Biochemist: How does a nanobody grip a site where exposed hydrophobic side chains lie among charged ones and backbone groups? The target is a helix-turn-helix transcriptional regulator from Streptomyces.

Target sequence: MIRSGGRGALSAPQAYALGHRLREVREEQGLTRGQAADAAALFPTWISQIEGGEIHDLETVRAYARALGARVTGPRVMGARTARVRRP

Starting nanobody: QVQLVESGGGLVQPRGSLRLSCAASGFTTGFYIMSWYRQAPGKEREMVSTIIISSGLANYSDSVKGRFTISRDNAKNTVYLHMNSLKPEDTAVYYCNARRLLLNPWGQGTQVTVSS

The predicted pose of the binder on its target:
Amino acid sequence: MIRSGGRGALSAPQAYALGHRLREVREEQGLTRGQAADAAALFPTWISQIEGGEIHDLETVRAYARALGARVTGPRVMGARTARVRRP
Amino acid sequence: QVQLVESGGGLVQPRGSLRLSCAASGFTTGFYIMSWYRQAPGKEREMVSTIIISSGLANYSDSVKGRFTISRDNAKNTVYLHMNSLKPEDTAVYYCNARRLLLNPWGQGTQVTVSS
Repeated sequence: MIRSGGRGALSAPQAYALGHRLREVREEQGLTRGQAADAAALFPTWISQIEGGEIHDLETVRAYARALGARVTGPRVMGARTARVRRP
Repeated sequence: QVQLVESGGGLVQPRGSLRLSCAASGFTTGFYIMSWYRQAPGKEREMVSTIIISSGLANYSDSVKGRFTISRDNAKNTVYLHMNSLKPEDTAVYYCNARRLLLNPWGQGTQVTVSS
């Protein structure tokens, strides 16, 4: 059973909107997908899939958002900071 | 203090199998992402596999896809890398990495050697 507050599957429109916003957050930080992948400990193909709205698992999208210093609250991405994304 | 401790490395014959473990300690909440990397002498460190701790969704580099499986035991705060059909090219120090908010700890590494 999916809990209120962010576990479960995203609808296609939700996944698309969140992915697009996360791409903007990454680009605002000046990161390529490869750089974001390294920072997040995710494969670049997963970054591309999340940003393109292909990943409907909310927890996976949240994991990427957290690596960028952002929060997913329902269909929205909140709070991103460049100081929270660091290269190894 | 958060610590990651890898274990399970060793010397193995080609086409053999090993299971690596990465145990996390020193905190009250789990990591969101845990990953395995490896580094062979004279080469750059490369990501081998990654798992989303809450969902179990996993991914692999092309070089290990079909041979390695990452898994988790959330009750033990432990992630495993099941390595099958090992090749000499898999020889490397294997490192565990984890992510939680600002935390990005690494383990000390465990040596895997596949004899030729």

Structural biologist: Every structure and outcome here is computed, and none is checked by experiment. Numbering runs sequentially along each chain, with no antibody scheme. The target offers a loop of Ala41, Leu42 and Phe43, with helical Trp46, Thr60, Ala63 and Arg66 nearby. All mutations are in the nanobody, and each variant is compared with the parent sequence, the best so far.

Biochemist: What happens with isoleucine 33 to phenylalanine and serine 54 to valine?

Structural biologist: The pair is predicted to be damaging. In the parent sequence, Ile33 in CDR1 rests against the target's Leu42 and Ala63, while Ser54 in CDR2 only grazes its Glu59. The variant has no reliable placement. A ring may crowd position 33, but either mutation could be responsible.

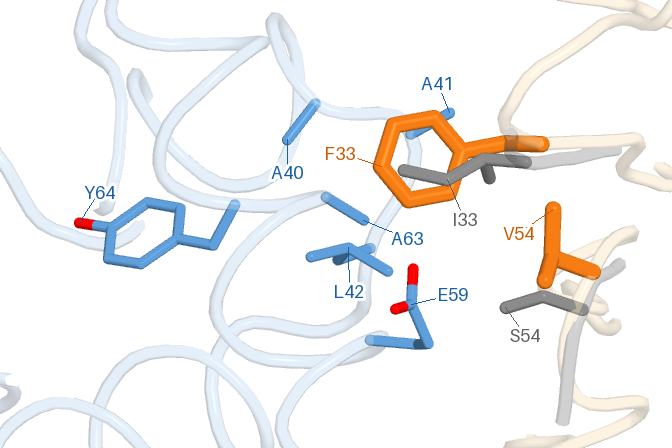
Isoleucine 33 to phenylalanine and serine 54 to valine near target Leu42, Glu59 and Ala63, with old side chains gray, new ones orange and target residues blue. Only one of the repeated predictions is pictured each time, with dashes for its possible hydrogen bonds; the text goes by what most predictions agree on, which may be fewer bonds.

Biochemist: And tyrosine 32 to phenylalanine with serine 35 to threonine?

Structural biologist: The modelled interaction gets weaker. These CDR1 residues normally lean on the target's Arg66 and hydrogen-bond to its Ala41 backbone, respectively. Losing a hydroxyl at 32 and adding a methyl at 35 seem mild, yet no dependable complex emerges.

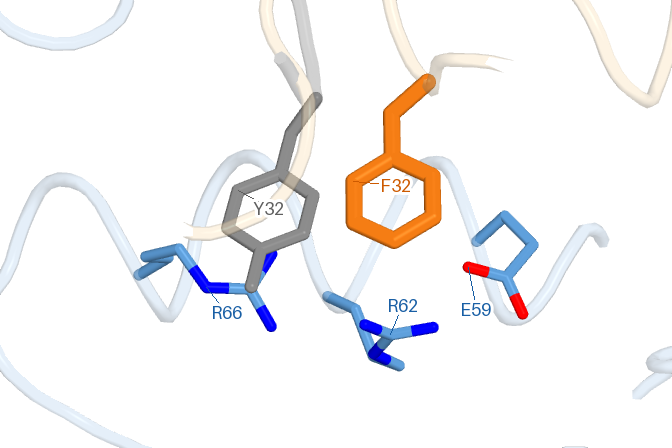
Tyrosine 32 to phenylalanine, with target Glu59, Arg62 and Arg66.

Biochemist: What about threonine 50 to asparagine?

Structural biologist: That is predicted to be damaging. Thr50 in CDR2 hydrogen-bonds to the target's Ala41 backbone while touching its Phe43 and Trp46. The variant's position is uncertain; perhaps a longer amide cannot combine those polar and nonpolar roles.

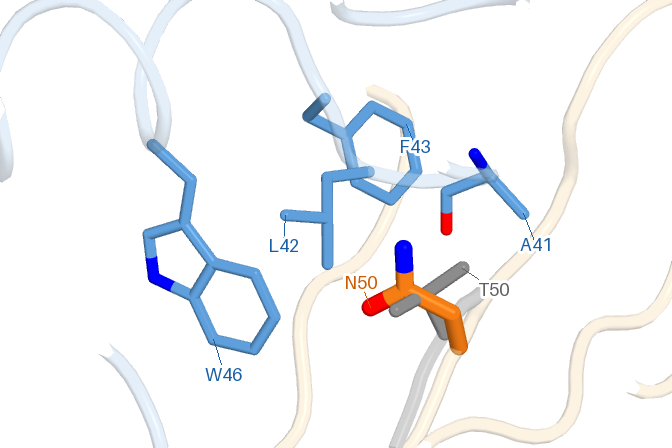
Threonine 50 to asparagine, overlaid on the earlier pose, with target Ala41, Phe43 and Trp46.

Biochemist: How does tyrosine 32 to glutamine fare with arginine 99 to glutamate?

Structural biologist: Together they weaken the modelled interaction, leaving the docking unresolved. Arg99 in CDR3 hydrogen-bonds to the backbone of the target's Asp38 and Ala39, and lies against Ala39 and Ala41. Glutamate cannot donate such bonds, although removing the tyrosine ring from the target's Arg66 may matter too.

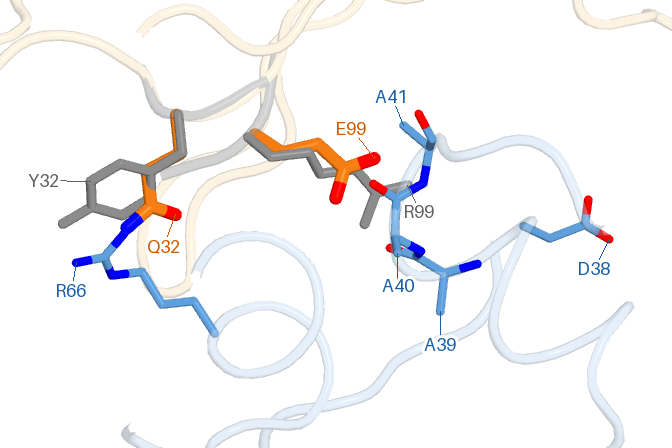
Arginine 99 to glutamate and tyrosine 32 to glutamine, overlaid on the earlier pose, with target Asp38, Ala39 and Arg66.

Biochemist: Suppose arginine 99 to glutamate comes with alanine 58 to leucine.

Structural biologist: This combination is also predicted to be damaging, with no trustworthy arrangement. The arginine's hydrogen-bond donors are removed again, while Ala58 in CDR2, which just brushes the target's Trp46, becomes bulkier. Their effects cannot be separated here.

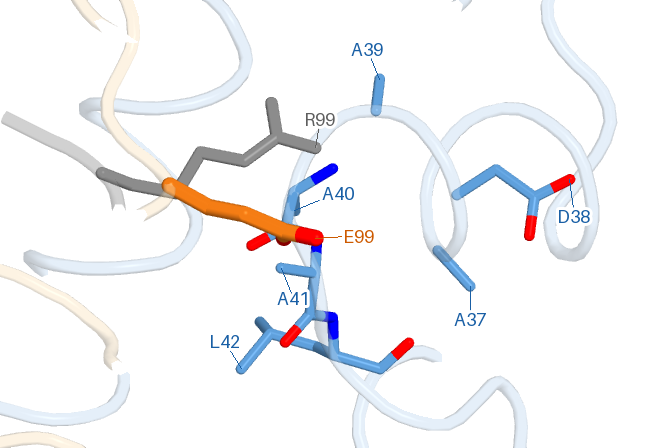
Arginine 99 to glutamate, overlaid on the earlier pose, with target Asp38, Ala39 and Ala41.

Biochemist: What does isoleucine 52 to lysine do?

Structural biologist: It makes the modelled interaction weaker. Ile52 in CDR2 nestles against the target's Trp46 and Thr60. The lysine variant cannot be placed with confidence, plausibly because it brings a charge into a contact suited to branched hydrocarbon.

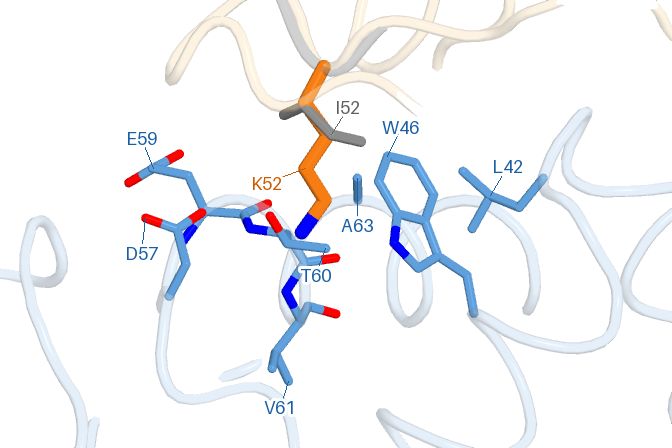
Isoleucine 52 to lysine, overlaid on the earlier pose, with target Trp46, Glu59 and Thr60.

Biochemist: And tyrosine 32 to proline with leucine 102 to glutamate?

Structural biologist: The prediction is that they are damaging. Leu102 in CDR3 has no lasting target contact to lose, whereas proline removes the ring beside the target's Arg66 and could distort CDR1. With no settled structure for the complex, that remains a guess.

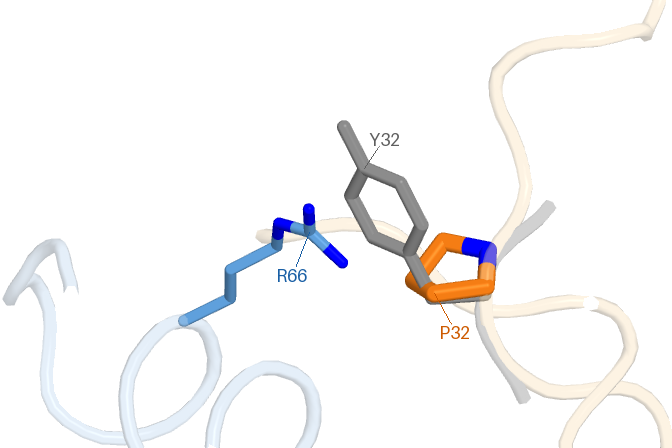
Tyrosine 32 to proline, with target Arg66.

Biochemist: What comes of serine 35 to glycine?

Structural biologist: A weaker modelled interaction, and an unreliable pose. Glycine lacks the hydroxyl that can bond to the target's Ala41 backbone. Since threonine keeps a hydroxyl and its paired variant also loses ground, precise fit may count as well.

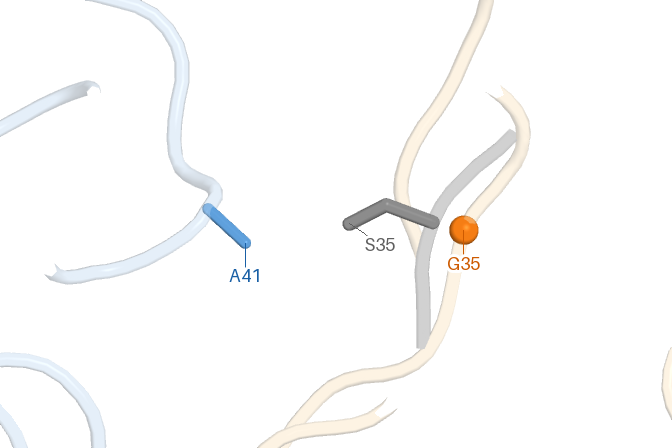
Serine 35 to glycine, overlaid on the earlier pose, with target Ala41.

Biochemist: What about alanine 58 to leucine alone?

Structural biologist: By itself it is predicted to be damaging, so its earlier pairing cannot be blamed simply on Glu99. Alanine's faint contact with the target's Trp46 hardly explains why the docking becomes uncertain; there may be too little room for leucine.

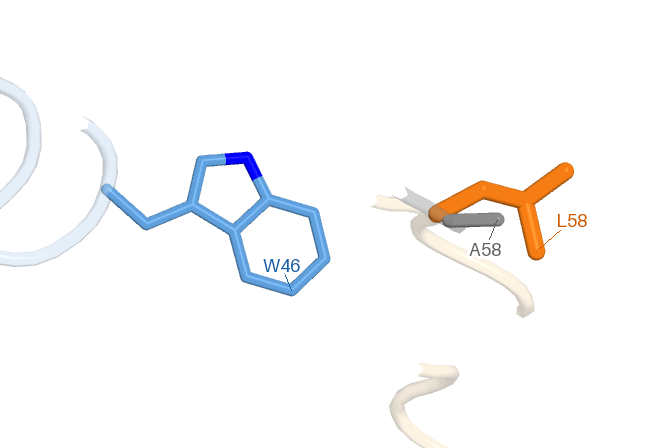
Alanine 58 to leucine, overlaid on the earlier pose, with target Trp46.

Biochemist: How about tyrosine 32 to leucine and asparagine 59 to serine?

Structural biologist: The modelled interaction weakens, and no clear binding mode appears. Asn59 in CDR2 lies against the target's Phe43 and Trp46, which serine may cover less well. The tyrosine contact with its Arg66 is altered too, so the cause is ambiguous.

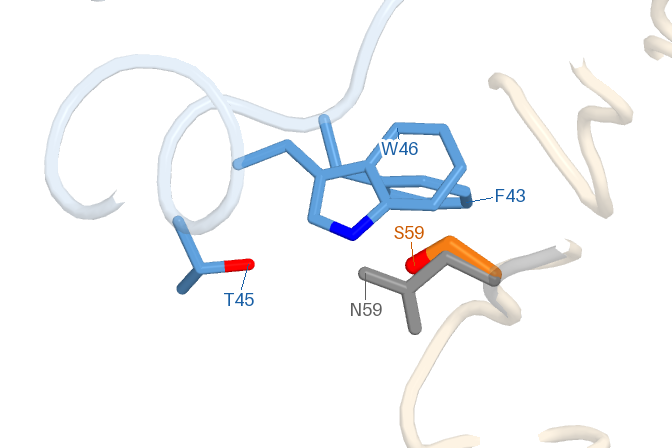
Asparagine 59 to serine, overlaid on the earlier pose, with target Phe43 and Trp46.

Biochemist: And tyrosine 32 to aspartate with arginine 99 to lysine?

Structural biologist: These are predicted to be advantageous, and the variant becomes the parent sequence. Asp32 forms a salt bridge with the target's Arg66, where tyrosine only packed. Lys99 gives up arginine's backbone hydrogen bonds and sits against the target's Ala40 and Ala41. Elsewhere, the nanobody's Ser55 gains a hydrogen bond to the target's Asp57. Charge pairing is an appealing explanation, but neither mutation is isolated.

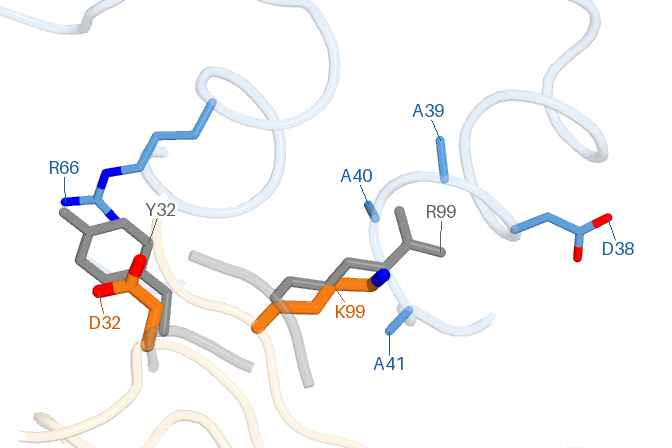
Arginine 99 to lysine and tyrosine 32 to aspartate, with target Ala40, Ala41 and Arg66.

Biochemist: From there, what does aspartate 32 to serine do?

Structural biologist: The modelled interaction gets much weaker, with no credible placement. Serine cannot make a salt bridge to the target's Arg66. This single mutation suggests that the carboxylate matters, consistent with the poorer variants carrying other neutral replacements here.

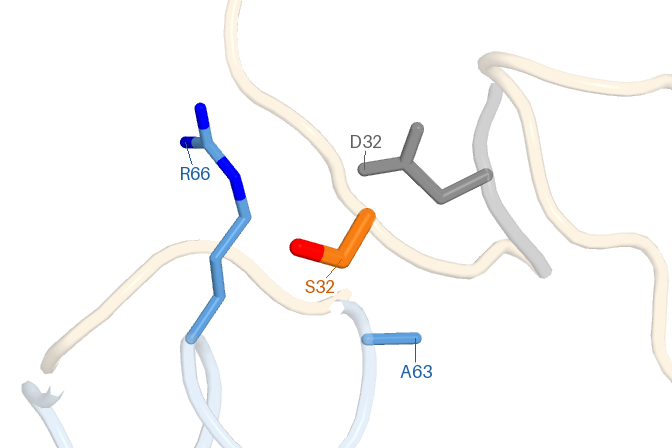
Aspartate 32 to serine, with target Ala63 and Arg66.

Biochemist: What about isoleucine 33 to asparagine?

Structural biologist: It is predicted to be highly advantageous, and joins the parent sequence. Where isoleucine touched the target's Leu42 and Ala63, asparagine hydrogen-bonds to the backbone of its Ala40 and Ala41. A compact amide probably satisfies backbone groups that neither isoleucine nor phenylalanine can. The gain comes even though the nanobody's Lys99 loses contact with Ala41 and its Arg100 approaches the like-charged target Arg66.

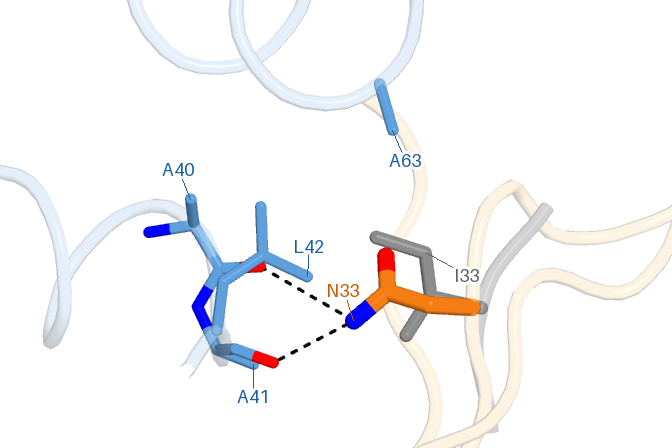
Isoleucine 33 to asparagine, with target Ala40, Ala41, Leu42 and Ala63.

Biochemist: And leucine 101 to glycine with leucine 102 to aspartate?

Structural biologist: The modelled interaction gets stronger, so both enter the parent sequence. The contacts do not explain it: in CDR3, position 101 skims the target's Arg66 before and after, and 102 has no persistent partner either way. Altered loop flexibility or charge might contribute.

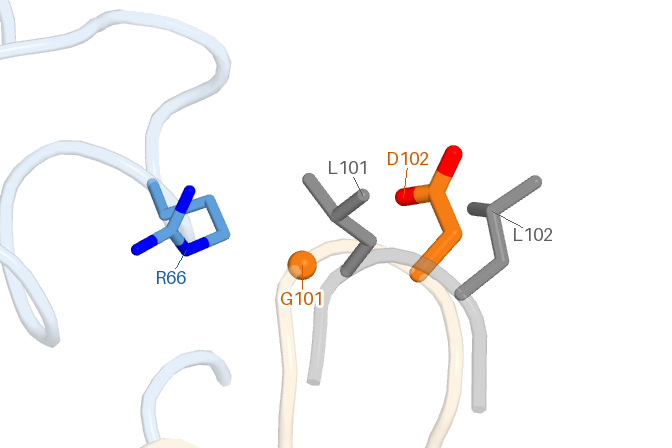
Leucine 101 to glycine and leucine 102 to aspartate, with target Arg66.

Biochemist: What follows from asparagine 59 to threonine with glycine 101 to glutamate?

Structural biologist: They are predicted to be severely damaging, and the nanobody has no convincing position. Threonine may fit the target's Phe43 and Trp46 less well than asparagine, or glutamate may constrain CDR3 where glycine scarcely meets its Arg66. Both variants replacing Asn59 fare worse, but each carries another mutation.

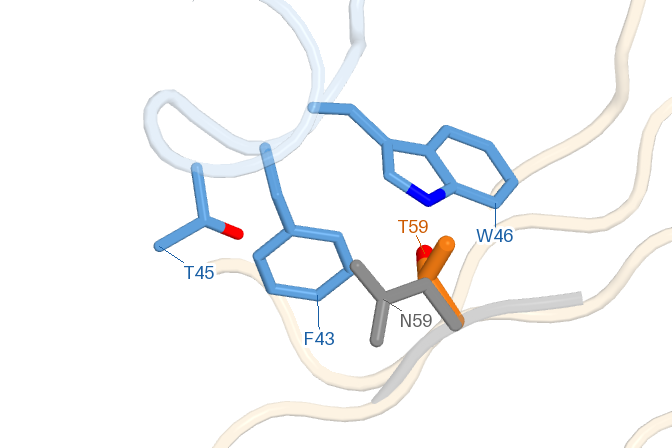
Asparagine 59 to threonine, overlaid on the earlier pose, with target Phe43 and Trp46.

Biochemist: And threonine 29 to aspartate?

Structural biologist: That is predicted to be tolerated, with essentially no change, and the parent sequence keeps threonine. Neither residue at this CDR1 position holds a stable target contact, so the added charge presumably has little to act on.

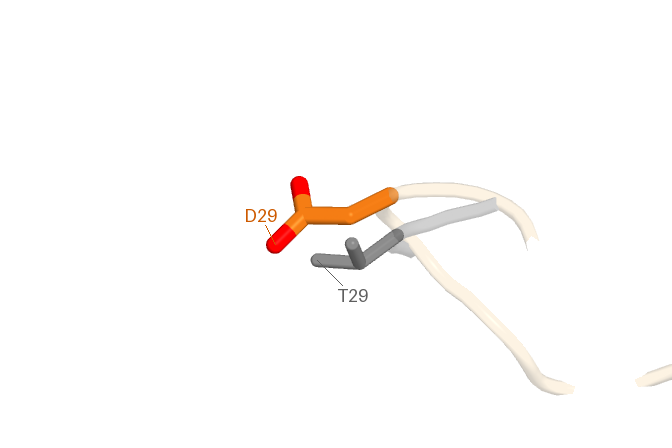
Threonine 29 to aspartate, with no target residue near enough to draw.

Biochemist: Which design comes out best overall?

Structural biologist: The one carrying Asp32, Asn33, Lys99, Gly101 and Asp102. Its modelled interaction is much stronger than the starting nanobody's, and its interface is confidently predicted.

Final nanobody: QVQLVESGGGLVQPRGSLRLSCAASGFTTGFDNMSWYRQAPGKEREMVSTIIISSGLANYSDSVKGRFTISRDNAKNTVYLHMNSLKPEDTAVYYCNAKRGDLNPWGQGTQVTVSS

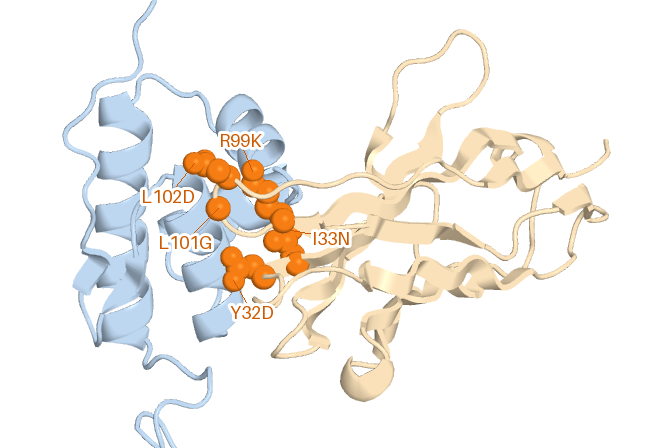
The whole final complex, with the target pale blue, the nanobody pale orange and side chains that differ from the start as orange spheres.

Biochemist: So what does this target want from a binder?

Structural biologist: The predictions favor an acid at nanobody position 32 facing the target's Arg66, and compact hydrogen-bonding side chains, Asn33 and Ser35, addressing its backbone at Ala40 and Ala41. In the final model, the nanobody's Lys99 also bonds to the target's Ala39 backbone, and its Ser55 to the target's Asp57.

The target's Phe43 and Trp46 are covered by a mixture of hydrophobic and neutral polar nanobody residues: Met47, Thr50, Ile52, Leu57, Asn59 and Ser61. Gly101 and Asp102 are favored as a pair, for unclear reasons.

Single mutations argue against losing the acid at 32, removing the hydroxyl at 35, or putting asparagine at 50, lysine at 52 or leucine at 58. Caution about a ring at 33, an acid at 99 or replacing Asn59 rests only on paired mutations.